Mutating a minibinder against a beta-propeller protein

The target is the PQQ-dependent catabolism-associated beta-propeller protein from a Verrucomicrobiota bacterium.

Target sequence: MRNQQRWKICLHRERGRRQRFDHRSRFRAISWEINPESGEVYVTCEEKGEVFAIDPDAQRVIAKIDTGGRPRSVAFPSDGSRAYVACENGGYVAVIDAKSHKLLSKIQLPTGSLPMGTAVSQDGKELYVSTGRGNAVAVIDTQKNEVATTISVGNRVWGIALDPSGSKLYTANGASNDVSVVDLKSRKELRRIKVGDGPWGIAIVSRE

Starting binder sequence: MRQLEKNVRFPKTTSPFEVRERVNRVIQKGAERLHSLTSSEIIIVIIDSKSSKKDDGKYETITLTFLFED

Folding the sequences together gives this model.
Amino acid sequence: MRNQQRWKICLHRERGRRQRFDHRSRFRAISWEINPESGEVYVTCEEKGEVFAIDPDAQRVIAKIDTGGRPRSVAFPSDGSRAYVACENGGYVAVIDAKSHKLLSKIQLPTGSLPMGTAVSQDGKELYVSTGRGNAVAVIDTQKNEVATTISVGNRVWGIALDPSGSKLYTANGASNDVSVVDLKSRKELRRIKVGDGPWGIAIVSRE
Amino acid sequence: MRQLEKNVRFPKTTSPFEVRERVNRVIQKGAERLHSLTSSEIIIVIIDSKSSKKDDGKYETITLTFLFED
């Protein structure tokens, strides 16, 4: 009850701003991730510019983090030490200390970026951020907290996923109706795969 | 690459947690089957959501498009 009530509060406000004709984005009004180390949940509240840290066992809010900028996604490195939050309207990634639940910094992305999806490398040293209409993936050095480079991909990139080896990155390009396959060693798009209209989410499953 | 679609339907009142859990299960089962039936090393799954107009908008459909090679 308690966690669902807090989720419902954020969900209700986000749903109130959605256009009636675009039902596909209803489940994207709230993004959430589980810290793999602590088990704590971070939930975005887009319109308030906030992220809530939740203890799922105690079913209570631990902290409210004012990120601004319309937070769209959360990623945790495997050690759970930080949270990276893509802030669409802010054009930045918010960096949060996952133990203290305090905002540490904001990593500004190139002009025209509308940060959407996030993926963290297995060793935690790189963060990949899809930029929406920025038509690129930002590669962030997590030790320096700065953009190292950008990789051109398809148009209006939202969904982003690493393959399990960490050698390739895949993006769903909603305006060009394709998937970009990116080689992370060369940091270049290798090819595109045509798909149906308006892809937004993407997942990768490798053979074991 | 070849493509296979699967649809997963939910009442609009379904919690986001339940939606993600069920979608992930369908993704894992579908990829597992494709790995057993093909030589694909990687299965790419595109996730999209659609509203059904046949049920007065009471349901949402998540469409999963599996991309694989023979």

All structures and effects on binding described here are computed predictions, not laboratory measurements.

What does tyrosine in place of the binder's Ile43 do? The design ranks worse, so the starting sequence remains the baseline, the best design so far. This position on the binder's second strand keeps its backbone pairing with target Val205, and tyrosine adds a hydrogen bond to target Arg207. However, binder Ala31 and His35 lose their packing against Val205, suggesting that the ring disturbs how the helix sits.

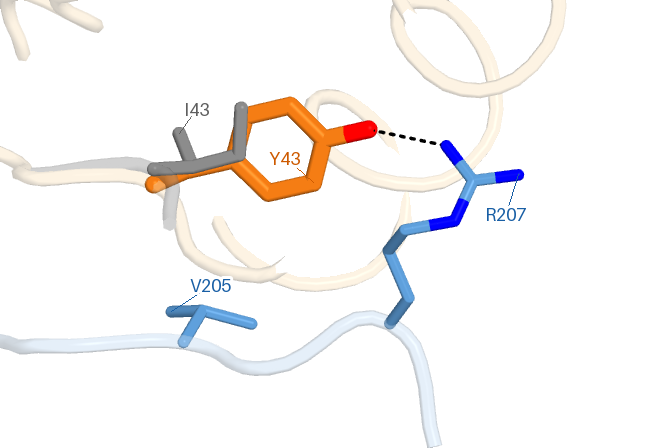
Tyrosine in place of Ile43 near target Val205 and Arg207, with the old side chain gray, the new one orange and target residues blue. Dashes in these pictures mark polar contacts in a single prediction; the text goes by what most predictions agree on, which may be fewer bonds.

How does the binder fare with methionine in place of Gln3, asparagine in place of Ser40 and lysine in place of Glu60? It ranks about the same, and the baseline stays. Position 3 trades a hydrogen bond to target Lys194 for packing against target Val195, while Asn40 keeps the backbone bond to target Arg207. Position 60 loses touch with target Phe27, so gains and losses may cancel.

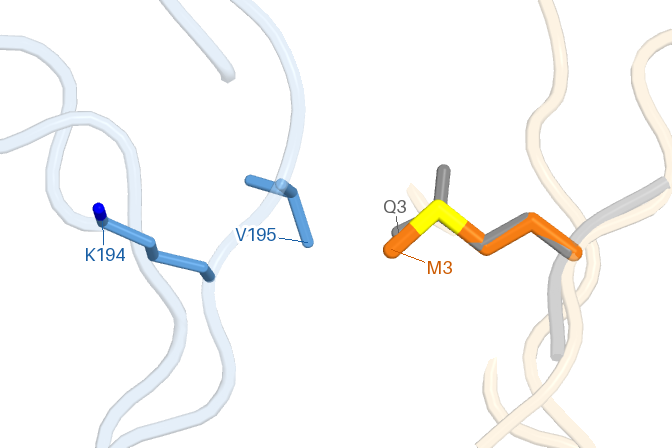
Methionine in place of Gln3, with target Lys194 and Val195.

Does valine in place of Thr38, in a binder loop, make a difference? The ranking hardly moves, and the mutation is dropped. Both residues bond to target Arg207 through their backbone, which probably makes the threonine hydroxyl dispensable.

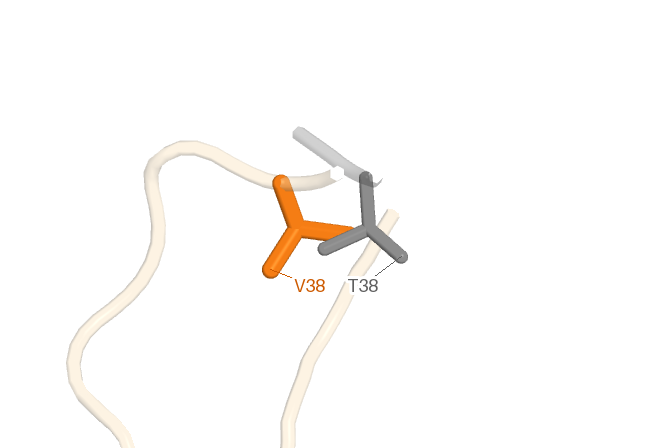
Valine in place of Thr38, with no target residue near enough to draw.

What follows from valine in place of Phe17, glutamine in place of His35 and isoleucine in place of Leu67? The design ranks level with the baseline and is not kept. On the binder's helix, Val17 retains target Trp32 but loses Trp7, and Gln35 keeps only its backbone bond to target Arg207. Ile67 merely grazes target Ile193 and Val195, and the binder shifts position. The contacts do not explain why these losses cost so little.

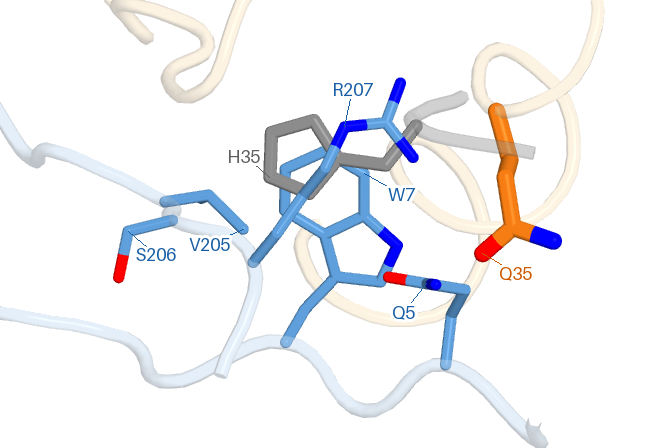
Glutamine in place of His35, with target Gln5, Trp7, Val205, Ser206 and Arg207.

What if the binder's second strand takes arginine in place of Ile42, threonine in place of Ile44 and leucine in place of Val45? The modelled interface deteriorates sharply, and all three are discarded. Ile44 had nestled against target Tyr170, Ile202 and Ile204, while Val45 paired with the backbone of target Ala203. Now Thr44 pairs with target Val205 and Leu45 meets Tyr170 and Ile204, as though the strand has slipped by one residue. Arg42 only brushes target Arg207. Losing hydrophobic side chains may contribute, but no mutation can be blamed alone.

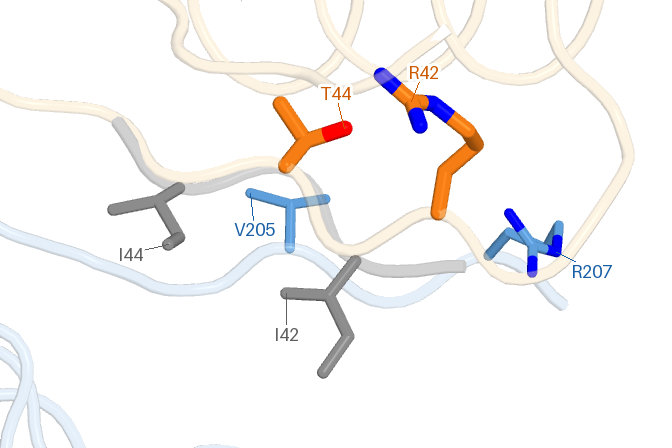
Threonine in place of Ile44 and arginine in place of Ile42, with target Val205 and Arg207 and the old binder overlaid on the new pose.

How does methionine in place of Ile47, further along that strand, compare? The modelled interface improves, and this design becomes the baseline. Methionine preserves the packing against target Trp200 and Gly201, pairs with the backbone of both, and also reaches target Ile202. Nearby, binder Ser49 gains a hydrogen bond to Trp200. A longer, unbranched side chain plausibly lets this end of the strand settle more snugly.

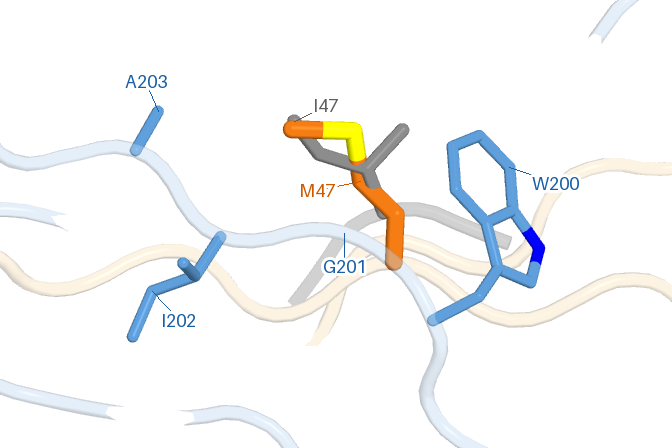
Methionine in place of Ile47, with target Trp200, Gly201, Ile202 and Ala203.

What comes of valine in place of Leu67, on the binder's third strand? The ranking is essentially unchanged, so leucine stays. The shorter side chain keeps target Ile193 but no longer reaches target Val195, a contact this position can apparently spare.

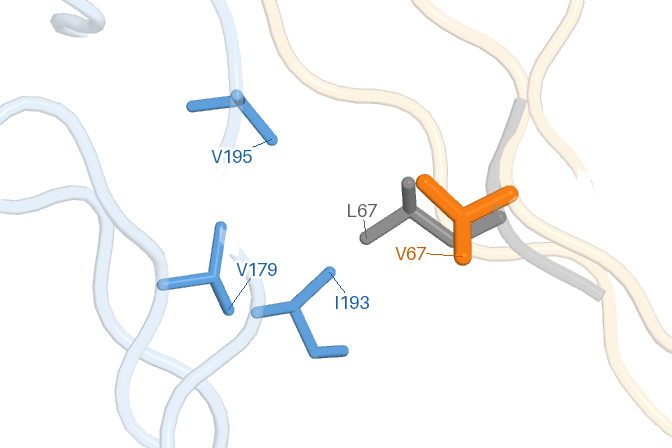
Valine in place of Leu67, with target Val179, Ile193 and Val195.

What happens with glutamine in place of Glu18, threonine in place of Ala31 and asparagine in place of Glu41? The modelled interface holds steady, and the baseline stands. Gln18 scarcely meets the target, and Thr31 rests against target Val205 as alanine did. Asn41 exchanges backbone pairing with target Arg207 for packing against Ile204 and Ser206. Binder Ile42 now pairs with Val205, and binder Ile43 covers target Tyr170 and Ile202. This apparent slip may be tolerated because an isoleucine still fills that hydrophobic patch.

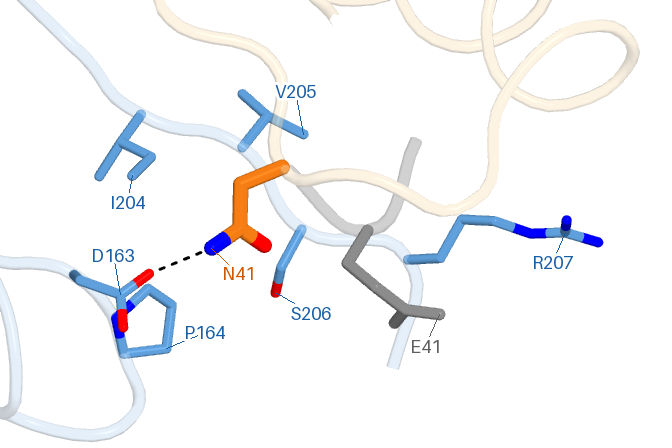
Asparagine in place of Glu41, with target Asp163, Pro164 and Ile204 through Arg207.

Where do valine in place of Lys12, tryptophan in place of Glu41 and asparagine in place of Ile43 leave the design? It ranks far worse and is set aside. Val12 adds backbone bonds to target His23 and Arg26, Trp41 adds packing against target Arg207, and Asn43 still pairs with target Val205. Yet binder Ile42 loses target Pro164, Tyr170 and Ile204. Polar asparagine, a poor strand former, may unsettle its neighbor, although this trial does not isolate it.

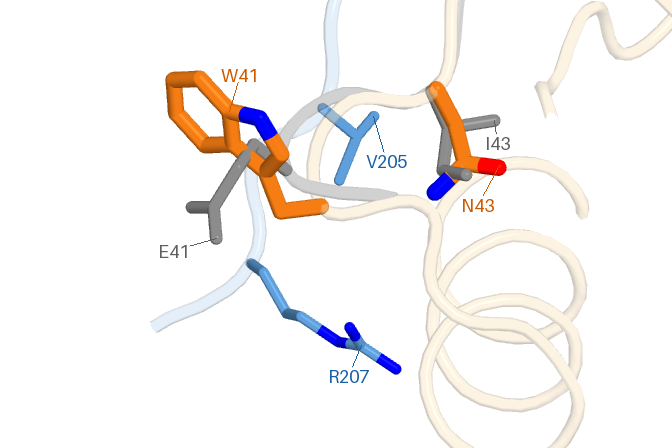
Tryptophan in place of Glu41 and asparagine in place of Ile43, with target Val205 and Arg207.

Does arginine in place of Gln3, on the binder's first strand, matter? The design ranks much as before and is not adopted. Either side chain can donate a hydrogen bond to the backbone of target Lys194, and the added charge seems to bring little.

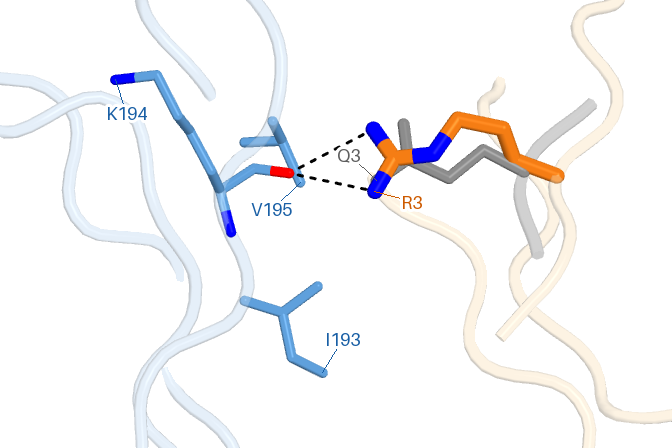
Arginine in place of Gln3, with target Ile193, Lys194 and Val195.

What about methionine in place of Gln28, on the binder's helix? The modelled interface neither improves nor deteriorates, so glutamine remains. A glancing contact with target Val205 becomes hydrophobic packing, perhaps redundant because the helix already covers that residue.

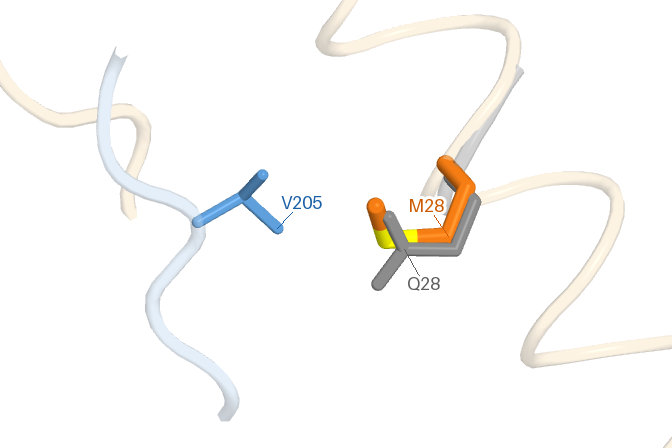
Methionine in place of Gln28, beside target Val205.

How does the binder respond to glutamine in place of Ser39? Its ranking stays about level, and serine is retained. Both loop residues only skim target Arg207, so the extra length finds no new partner.

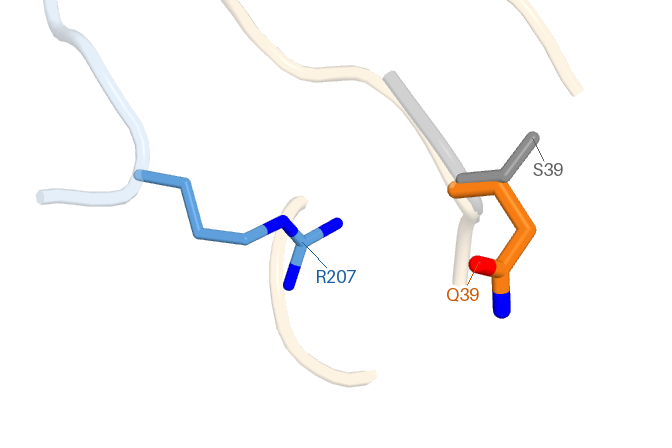
Glutamine in place of Ser39, beside target Arg207.

What is the effect of alanine in place of Pro16, in the binder's helix? The ranking shows no real change, and the baseline holds. Both this position and binder Val19 lose their packing against target Phe27, leaving alanine lightly touching target Trp32. The Phe27 contact therefore appears to contribute little.

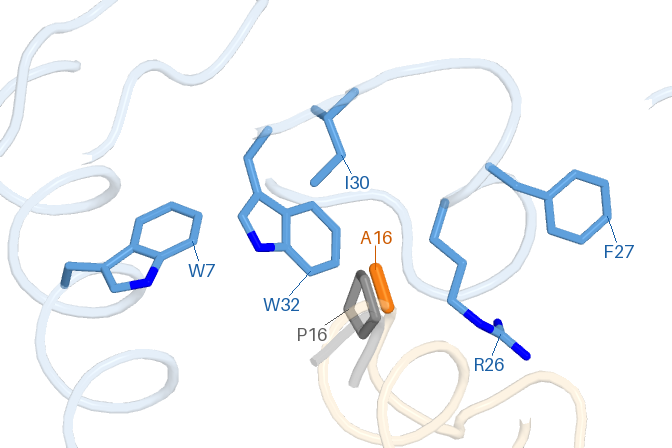
Alanine in place of Pro16, with target Trp7, Arg26, Phe27, Ile30 and Trp32.

What does histidine in place of Ser40 do in the binder's loop? The modelled interface deteriorates, and serine stays. The backbone bond to target Arg207 survives, but binder Ile42 loses target Tyr170 and Ser206. Since asparagine was tolerated here alongside other mutations, the bulkier ring may be what disturbs the adjoining strand.

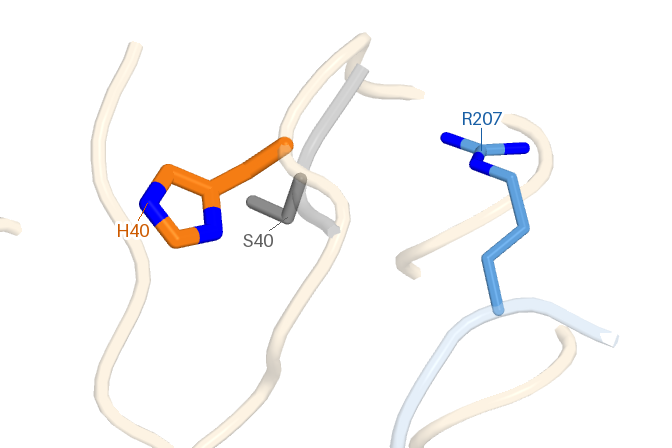
Histidine in place of Ser40, beside target Arg207.

How do arginine in place of Gln3, phenylalanine in place of His35 and valine in place of Ile46 fare together? The design ranks better, and all three join Met47 in the baseline. Arg3 keeps the bond to target Lys194, and Phe35 lies against target Val205, Ser206 and Arg207 as histidine did. Val46 retains target Val179 and Val195 but loses Ile202, while binder Ile44 regains target Ile204. Arginine alone changed little, so the more hydrophobic ring or smaller strand residue may help, but their effects cannot be separated.

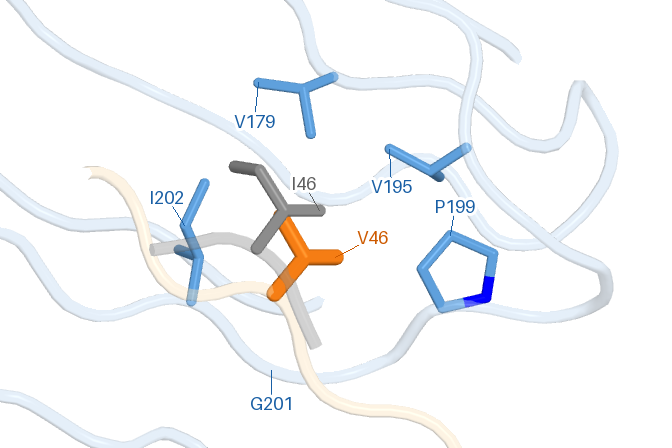
Valine in place of Ile46, with target Val179, Val195, Pro199, Gly201 and Ile202.

What results from glutamine in place of the binder's Ile42? It ranks on a par with the new baseline and is left out. Packing against target Ser206 gives way to packing against target Ile204 and a hydrogen bond to target Asp163, apparently an even exchange.

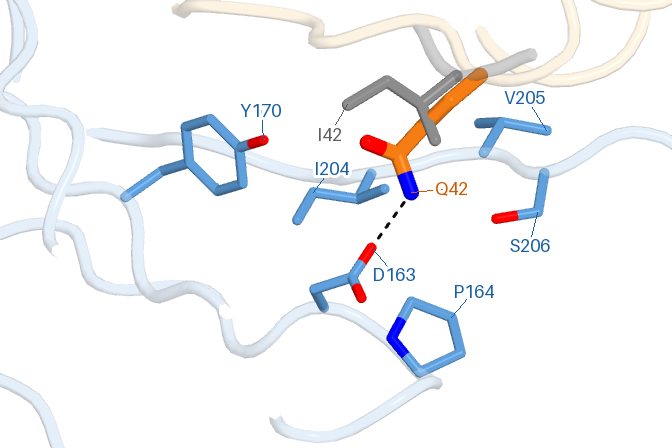
Glutamine in place of Ile42, with target residues including Asp163, Ile204 and Ser206.

What if glutamine in place of Ile42 comes with methionine in place of Glu21 and methionine in place of Asp48? The ranking is again similar, and none is carried forward. Position 21 still makes no lasting contact, while Gln42 hydrogen-bonds to target Asp163 and Ser206. Met48 settles against target Val195, Gly196 and Pro199, in a loop that aspartate only grazed. Binder Ile44 loses target Ile204, possibly offsetting these gains.

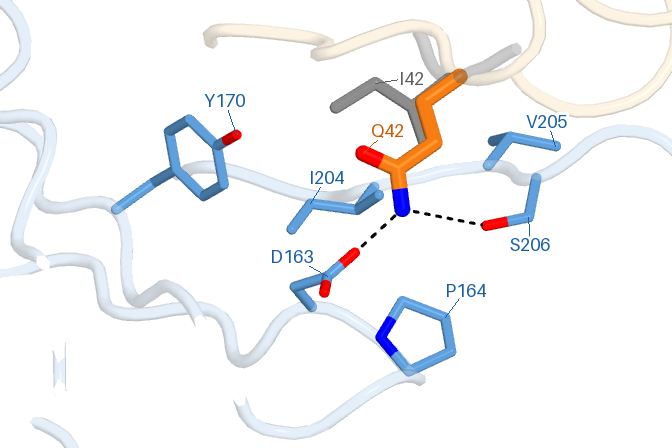
Glutamine in place of Ile42, with target Asp163, Pro164, Tyr170 and Ile204 through Ser206.

The best design overall carries Arg3, Phe35, Val46 and Met47. It ranks better than the start, and its interface is predicted with confidence.

Final binder sequence: MRRLEKNVRFPKTTSPFEVRERVNRVIQKGAERLFSLTSSEIIIVVMDSKSSKKDDGKYETITLTFLFED

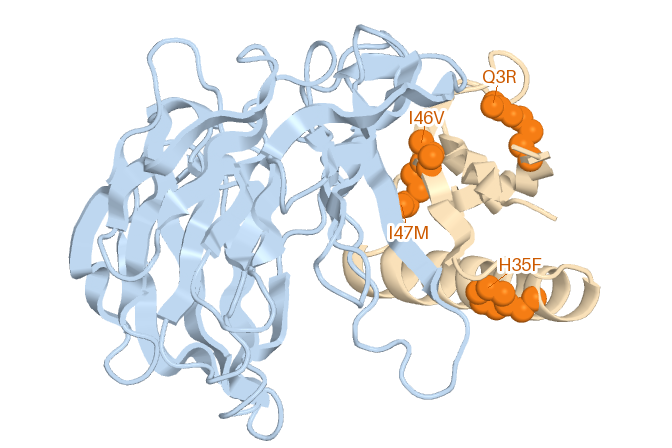
The final complex, with the target pale blue, the binder pale orange and side chains that differ from the start as orange spheres.

The predictions favor a binder strand that pairs with the target's backbone from Trp200 to Val205, here through binder positions 43, 45 and 47. They favor isoleucine at 43, a hydrophobic residue at 44 against target Tyr170, Ile202 and Ile204, and a branched aliphatic residue at 46 against target Val179 and Val195. Flexible methionine at 47 is the only mutation shown to improve the modelled interface by itself. Around this strand, the best design lays an aromatic ring at 35 against target Val205 through Arg207 and holds Arg207 with its loop backbone.

The predictions disfavor tyrosine at binder position 43, histidine at 40, and the tested combinations that put polar residues at 43 or 44. Positions 3, 16, 28, 38, 39 and 67 tolerate the substitutions tried, as 42 does glutamine, but extra contacts alone do not ensure better predicted binding.